# A minibinder against a lambda repressor-like regulator

The binder covers a largely hydrophobic surface on a lambda repressor-like predicted transcriptional regulator from Actinomycetes. Helices and adjoining loops present leucine, isoleucine, phenylalanine and proline side chains, interspersed with charged residues and accessible backbone groups.

Target sequence: MSNRDELIAAITEWTAHAVQAEIDRSGMTKVAVSDETGIPYPTLNRKLAAKTEFSFRELLLLAEALNVEPSTFTPPAFERHRTEVQLEHRPAA

Starting binder, 90 residues: MSKEEKLEAYAKAIANYIITQLEQMDIKSVEEAFEIAEELAKIFVSDVLDAYDDIFDSEEDRKEFGDKLYDAAMKLVKEEVEKQAKEAAQ

Predicted starting complex, target first:
Amino acid sequence: MSNRDELIAAITEWTAHAVQAEIDRSGMTKVAVSDETGIPYPTLNRKLAAKTEFSFRELLLLAEALNVEPSTFTPPAFERHRTEVQLEHRPAA
Amino acid sequence: MSKEEKLEAYAKAIANYIITQLEQMDIKSVEEAFEIAEELAKIFVSDVLDAYDDIFDSEEDRKEFGDKLYDAAMKLVKEEVEKQAKEAAQ
Repeated sequence: MSNRDELIAAITEWTAHAVQAEIDRSGMTKVAVSDETGIPYPTLNRKLAAKTEFSFRELLLLAEALNVEPSTFTPPAFERHRTEVQLEHRPAA
Repeated sequence: MSKEEKLEAYAKAIANYIITQLEQMDIKSVEEAFEIAEELAKIFVSDVLDAYDDIFDSEEDRKEFGDKLYDAAMKLVKEEVEKQAKEAAQ
């Protein structure tokens, strides 16, 4: 349970960082991203700060707005096999 | 991107996202993982079809793309789940 909470937080932070990085590279303002995706600006800011996670639908809209492949924001399988010996974690942690 | 390239890109995105969702769950068996993944895939395929609804020529075109997308995504998910289950058993 606490291990699951740490995994969720890590995935949420990874995704937020990936989205922020692409916003930075695009040269778009967060307001422009908000307008184009329909994600309200306060919501976008909260999710970029990793307070809550992006939904899959939101990631699709972001990928289109930022002109990147959808998989840019969907991490590959987390370091499951590297931490499995580690016992307390589910396969990813 | 061609429709074929979109299919591959979206299948990968769906599969990756499903895997991250499964990793957040307390799943007891490969069979349970597949059941949950199938449900998630239906939802995320629908999200893709809705996001790009205006690129389809007809309802038949949309259904065909959705069916292909589901199958491609589930193939990737099943491969990864089976791989992780084998590694966990070692």

The binder's first helix runs from target Pro70 past Thr74 toward Ile11 and Ile8. Its second helix meets target Leu60 and Glu64, and both helices touch target Phe56. Nothing here has been assayed: structures and binding effects alike are model predictions. Each trial is compared with the parent, the best design up to that point.

## The first helix and the loop beyond it

Trial 1 modifies the binder through A13I/Y17K, and its predicted affinity falls. In the parent's first helix, Ala13 rests against target Pro70 and Ser71. Binder Tyr17 lies against target Phe56, Leu59 and Thr74 and hydrogen-bonds to the backbone of Phe54 and Phe56. The variant cannot be placed reliably, so crowding at 13 and a charge among nonpolar groups at 17 are only possible causes.

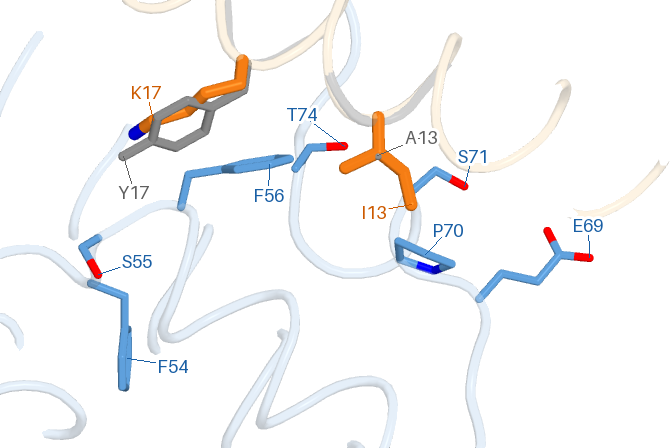
Y17K/A13I laid onto the parent's pose near target Phe56, Pro70 and Thr74, with old side chains gray, new ones orange and target residues blue. Only one of the repeated predictions is pictured each time, with dashes for its possible hydrogen bonds; the text counts only contacts that most of the models share.

In trial 2, the A13T/Q24T variant shows essentially unchanged predicted binding. Binder Thr13 adds contact with target Phe56 and a hydrogen bond to the Ser71 backbone. Binder residue 24 trades target Ile11 for Leu7 and bonds through its backbone to Arg4. Losses elsewhere, including binder Asp26's salt bridge to target Arg4, may offset these gains. The parent stays.

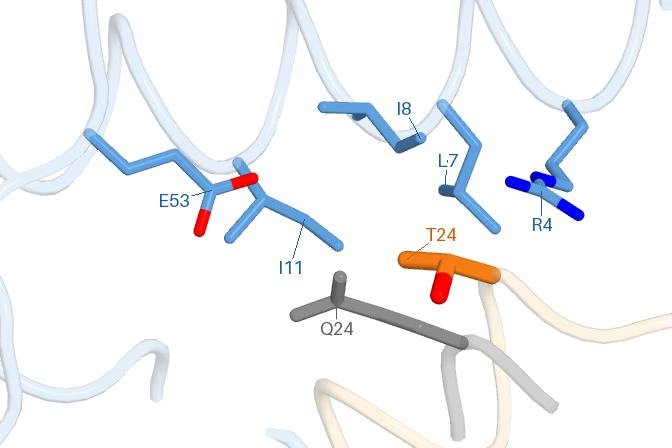
Q24T beside target Arg4, Leu7, Ile8 and Ile11.

The predicted affinity conferred by Q24M/I27L in trial 3 exceeds that of the parent. At the end of the binder's first helix, Met24 keeps glutamine's contacts with target Ile8 and Ile11, adds Leu7, and forms a backbone hydrogen bond to Arg4. Its flexible, nonpolar side chain plausibly suits this aliphatic patch. Binder loop residue 27 has no lasting target contact in either form, but could contribute indirectly. Both swaps carry forward.

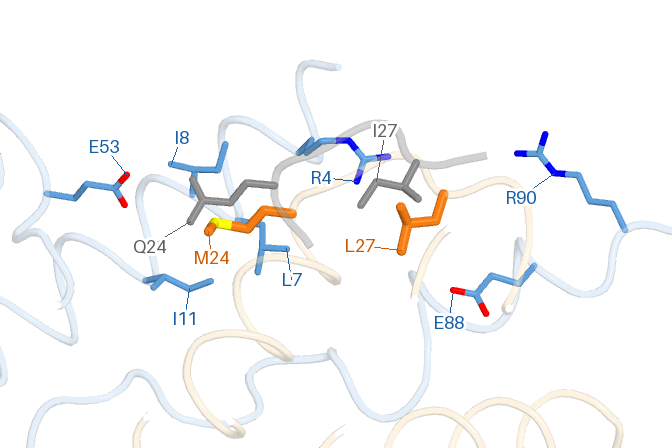
Q24M/I27L with target Arg4, Leu7, Ile8 and Ile11.

If the binder takes on A13H/Y17I, as in trial 4, its engagement is expected to be severely impaired. The parent's Ala13 and Tyr17 both touch target Phe56, and the variant has no dependable pose. Histidine may be too large for alanine's place, while isoleucine lacks tyrosine's hydroxyl and reach.

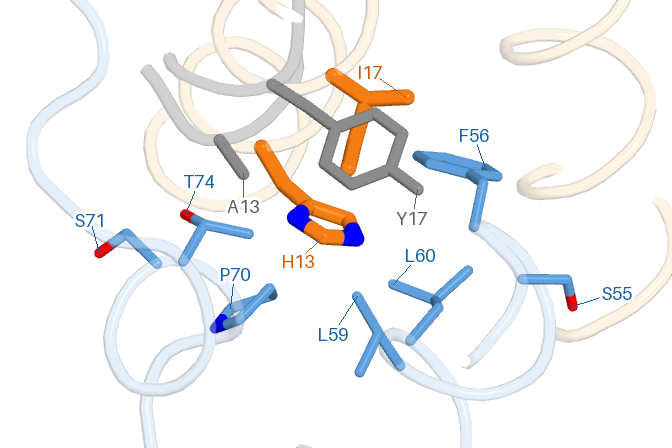
A13H/Y17I near target Phe56, Leu59, Pro70 and Thr74.

## Both helices and the surface around target Phe56

Trial 5, E23A/F44L, is predicted to be affinity-lowering. Binder Glu23 only grazes target Leu7, Phe78 and Arg80, and alanine grazes just Leu7. In the binder's second helix, Leu44 still meets target Phe56. However, the binder shifts, and its Tyr17 loses target Leu59 and the bond to the Phe54 backbone. The ring at 44 may help seat the helices, though either swap could be responsible.

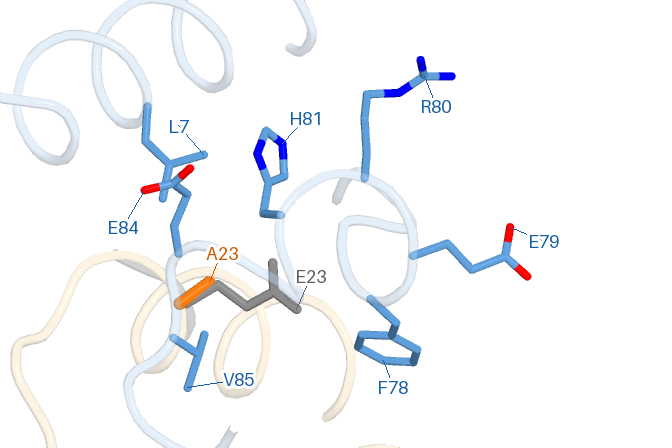
E23A with target Leu7, Phe78 and Arg80.

Trial 6 alters the binder through I19L/A51V, and its modelled affinity rises. Binder Ala51 merely brushes target Arg57, whereas valine reaches Leu60 and Leu61, probably extending the second helix's hydrophobic footprint. Binder residue 19 gives up a faint contact with target Arg80. Elsewhere, binder Asp47 gains a salt bridge to target Arg57. This variant becomes the parent.

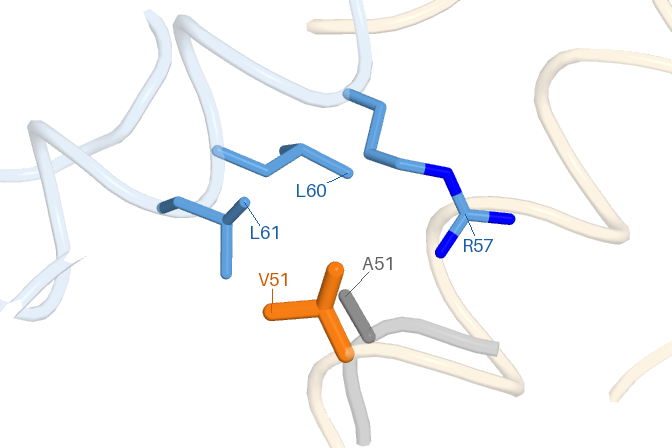
A51V beside target Arg57, Leu60 and Leu61.

The M1L/Y17V variant of trial 7 shows about the same computed binding. Binder Val17 retains target Phe56 and Thr74 but loses Leu59 and tyrosine's hydrogen bonds. The binder's first residue loses a marginal contact with target Glu69. Tyrosine thus appears replaceable, perhaps because new contacts compensate, such as binder Leu19 against target Phe78. Neither swap is kept.

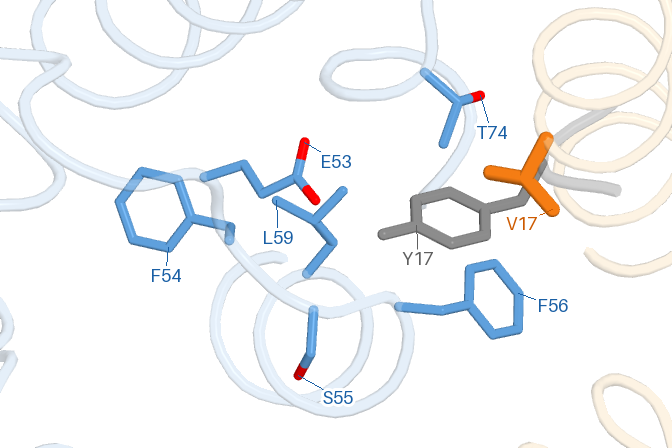
Y17V among target Phe54, Phe56, Leu59 and Thr74.

In trial 8, the predicted affinity conferred by Q21Y/M25H trails the parent's by a wide margin. Binder Gln21 skims target Glu53, while tyrosine finds no regular partner. In the binder's loop, Met25's backbone hydrogen bond to target Arg4 gives way to a glancing touch from histidine, and neighbouring Asp26 stops resting against that arginine. A disturbed loop could explain part of the drop.

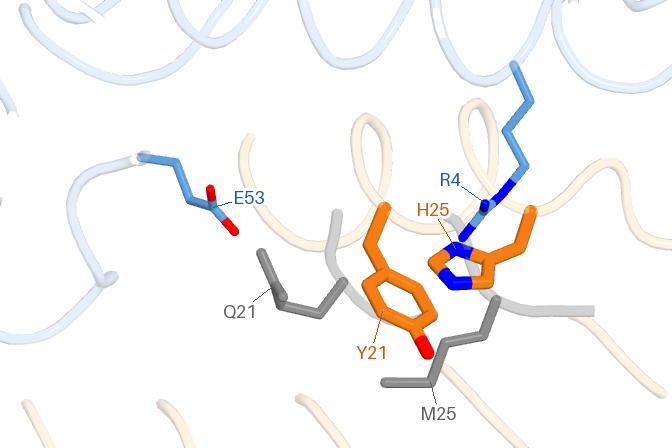
M25H/Q21Y near target Arg4 and Glu53.

If the binder adopts Y17F/F44I, as in trial 9, its engagement is predicted to suffer. Binder Phe17 preserves tyrosine's packing but has no hydroxyl to bond with the target backbone. Binder Ile44 still touches target Phe56, although binder Asp47 no longer does. Since the Val17 variant tolerates losing the same hydrogen bonds, the hydroxyl alone is an unconvincing explanation, and the changed shape at 44 may matter.

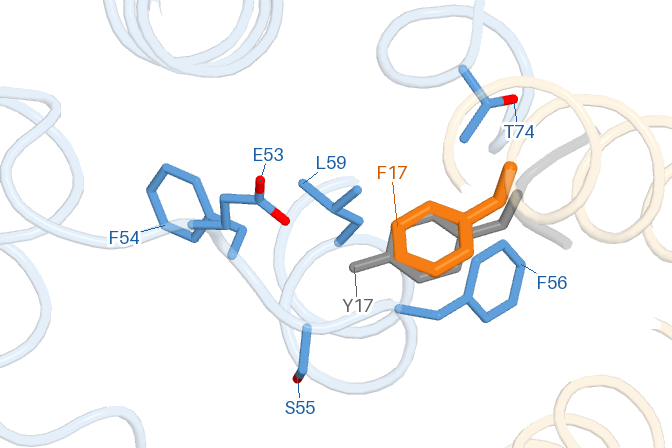
Y17F with target Phe54, Ser55, Phe56, Leu59 and Thr74.

## The first helix between target Pro70 and Ile11

Trial 10, A13Y/Q21N, is modelled as affinity-lowering. Binder Tyr13 keeps alanine's contacts, reaches target Leu60 and Thr74, and bonds to the Phe56 backbone. Meanwhile, binder Tyr17 loses target Leu59 and its Phe54 bond, and binder Asn16 loses packing against target Thr74. The large ring seems to gain contacts at its neighbours' expense. Binder Asn21 also lacks glutamine's light touch on target Glu53.

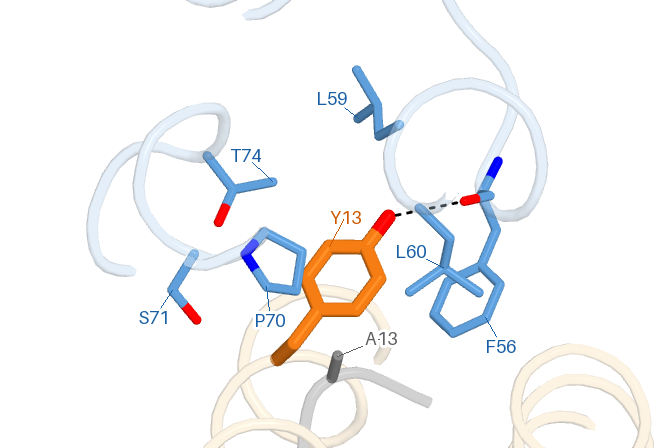
A13Y among target Phe56, Leu60, Pro70 and Thr74.

Trial 11 changes the binder through Y10L/I14S, and its predicted affinity rises sharply. Binder Tyr10 has no consistent target contact in the parent, whereas leucine settles against target Pro70. Binder Ser14 touches target Phe56, as isoleucine does. Farther along, binder Leu19 and Glu23 engage target Phe78. Smaller side chains may let the helix seat better, but the Phe78 contacts also appear in trials 9 and 10 and cannot alone explain the gain. Both swaps carry forward.

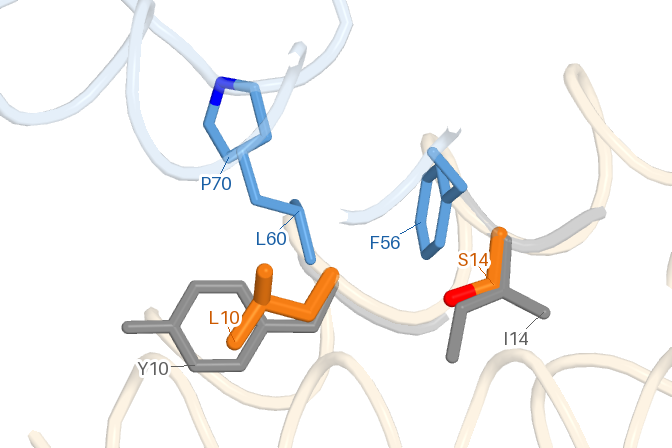
Y10L/I14S beside target Phe56, Leu60 and Pro70.

In trial 12, the M1F/T20E variant shows poorer predicted binding. Binder residue 1 has no persistent target contact either way. Binder Glu20 keeps threonine's contact with target Ile11 but brings a charge to that nonpolar side chain, which is probably unfavorable. Nearby, binder Leu19 loses target Phe78, and binder Glu23 loses target Leu7 and its bond to the Phe78 backbone.

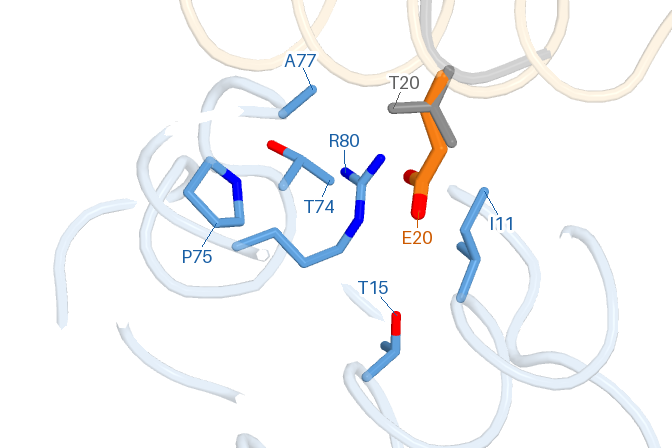
T20E with target Ile11, Pro75 and Ala77.

## The rim at target Glu64, Thr74, Phe78 and Arg57

The computed affinity conferred by S14I/Y52L in trial 13 trails that of the parent. The restored binder Ile14 still meets target Phe56. In the binder's second helix, Leu52 stays against target Glu64 but cannot supply tyrosine's hydrogen bond to it. The cost could come from that missing bond, from renewed bulk at 14, or from both.

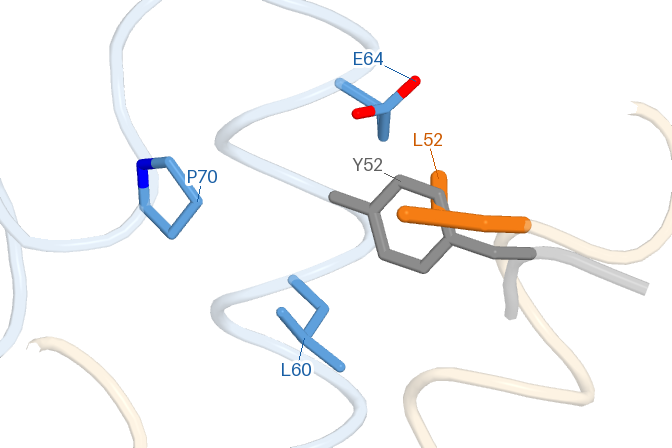
Y52L near target Leu60, Glu64 and Pro70.

If the binder takes on N16I/Q84V, as in trial 14, its engagement is expected to be greatly impaired. Binder Asn16 hydrogen-bonds to the target Thr74 backbone and lies against Thr74 and Pro75. Isoleucine, with no polar side-chain group, keeps only the Thr74 packing. In the binder's third helix, Val84 loses glutamine's contact with target Phe78, which binder Glu23 also releases. Together, the swaps appear to loosen the hold on this target loop.

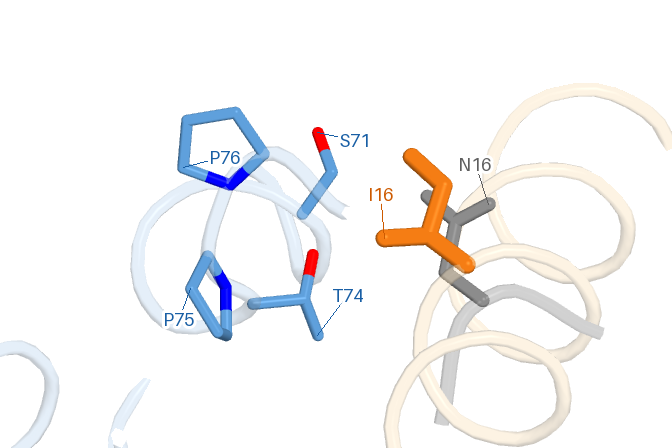
N16I beside target Ser71, Thr74, Pro75 and Pro76.

The A13L/M24Y variant of trial 15 shows far poorer modelled binding. The parent's Ala13 fits against target Phe56 and Pro70, and its Met24 against target Ile8 and Ile11. Both replacements add bulk and might crowd these sites, but without a trustworthy pose the contacts cannot establish a cause.

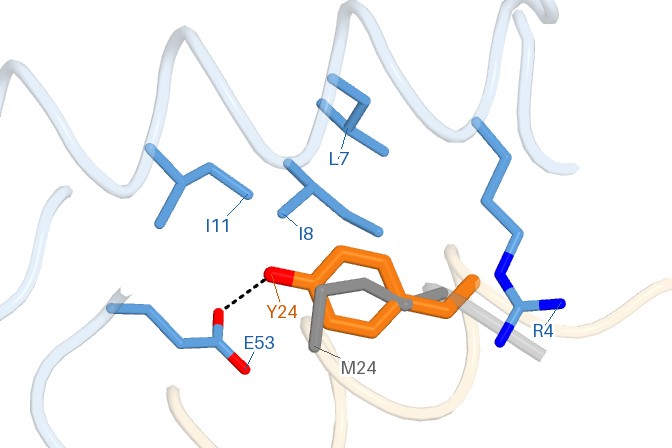
M24Y with target Arg4, Leu7, Ile8 and Ile11.

Trial 16, E23A/F44P, is predicted to be strongly affinity-lowering. Binder Ala23 loses glutamate's packing and hydrogen bond at target Phe78 and only brushes Leu7. Binder Pro44 remains against target Phe56, but proline lacks a backbone hydrogen-bond donor and probably distorts the second helix. That would fit a larger drop than with E23A/F44L, although the parents differ.

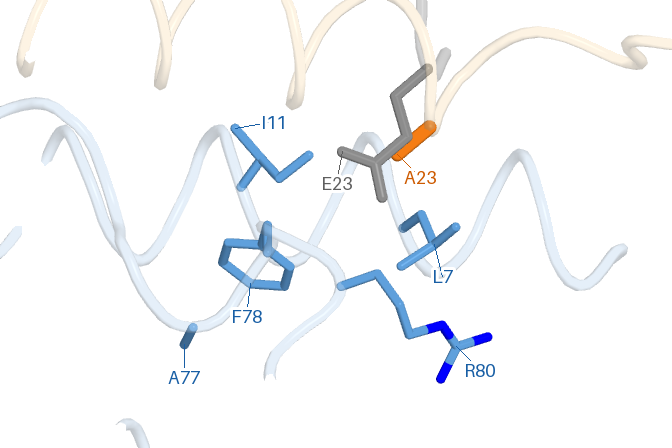
E23A near target Leu7, Ala77, Phe78 and Arg80.

Trial 17 modifies the binder through K12H/D47Y, and its predicted affinity falls steeply. Binder His12 loses lysine's contact with target Ser71, and a helical turn away, binder Asn16 loses its bond and packing at target Thr74. Binder Tyr47 still touches target Arg57 but lacks aspartate's complementary charge. Either disruption could contribute.

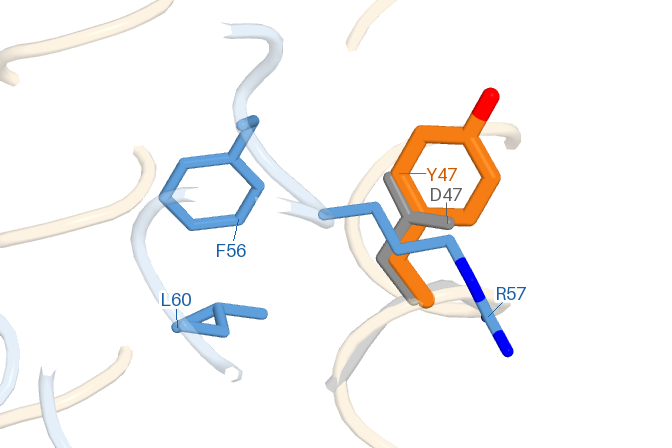
D47Y with target Phe56, Arg57 and Leu60, the parent laid onto the variant's pose.

## The whole interface

The best design comes from trial 11 and carries Y10L/I14S/I19L/Q24M/I27L/A51V. It is predicted to bind far better than the start, and its interface is modelled with confidence.

Final sequence: MSKEEKLEALAKASANYILTQLEMMDLKSVEEAFEIAEELAKIFVSDVLDVYDDIFDSEEDRKEFGDKLYDAAMKLVKEEVEKQAKEAAQ

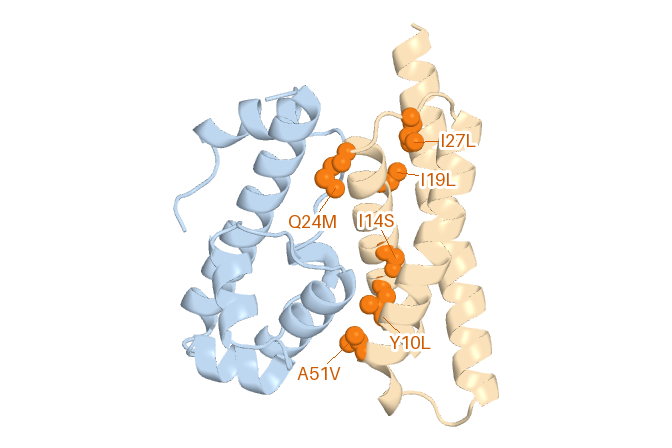
The final complex, with the target pale blue, the binder pale orange and side chains that differ from the start as orange spheres.

Because the swaps come in pairs, preferences at single positions are inferences. Around target Phe56 and Pro70, the predictions favor a binder with leucine at 10, small residues at 13 and 14, and phenylalanine at 44. Tyrosine at 17 offers both packing and hydrogen bonds, though valine appears tolerated. Nonpolar side chains suit the flanking patches: binder Met24 on target Ile8 and Ile11, and binder Val48 and Val51 around target Leu60.

At the rim, the predictions favor polar partners: binder Asn16 and Glu23 for the target backbone at Thr74 and Phe78, binder Tyr52 for target Glu64, and binder Asp47 and Asp50 near target Arg57. They also favor keeping binder Lys12 against target Ser71 and binder Gln84 against target Phe78. They disfavor binders with anything bulkier than threonine at 13, a charge at 17 or 20, aromatic replacements at 21, 24 or 25, or a proline at 44.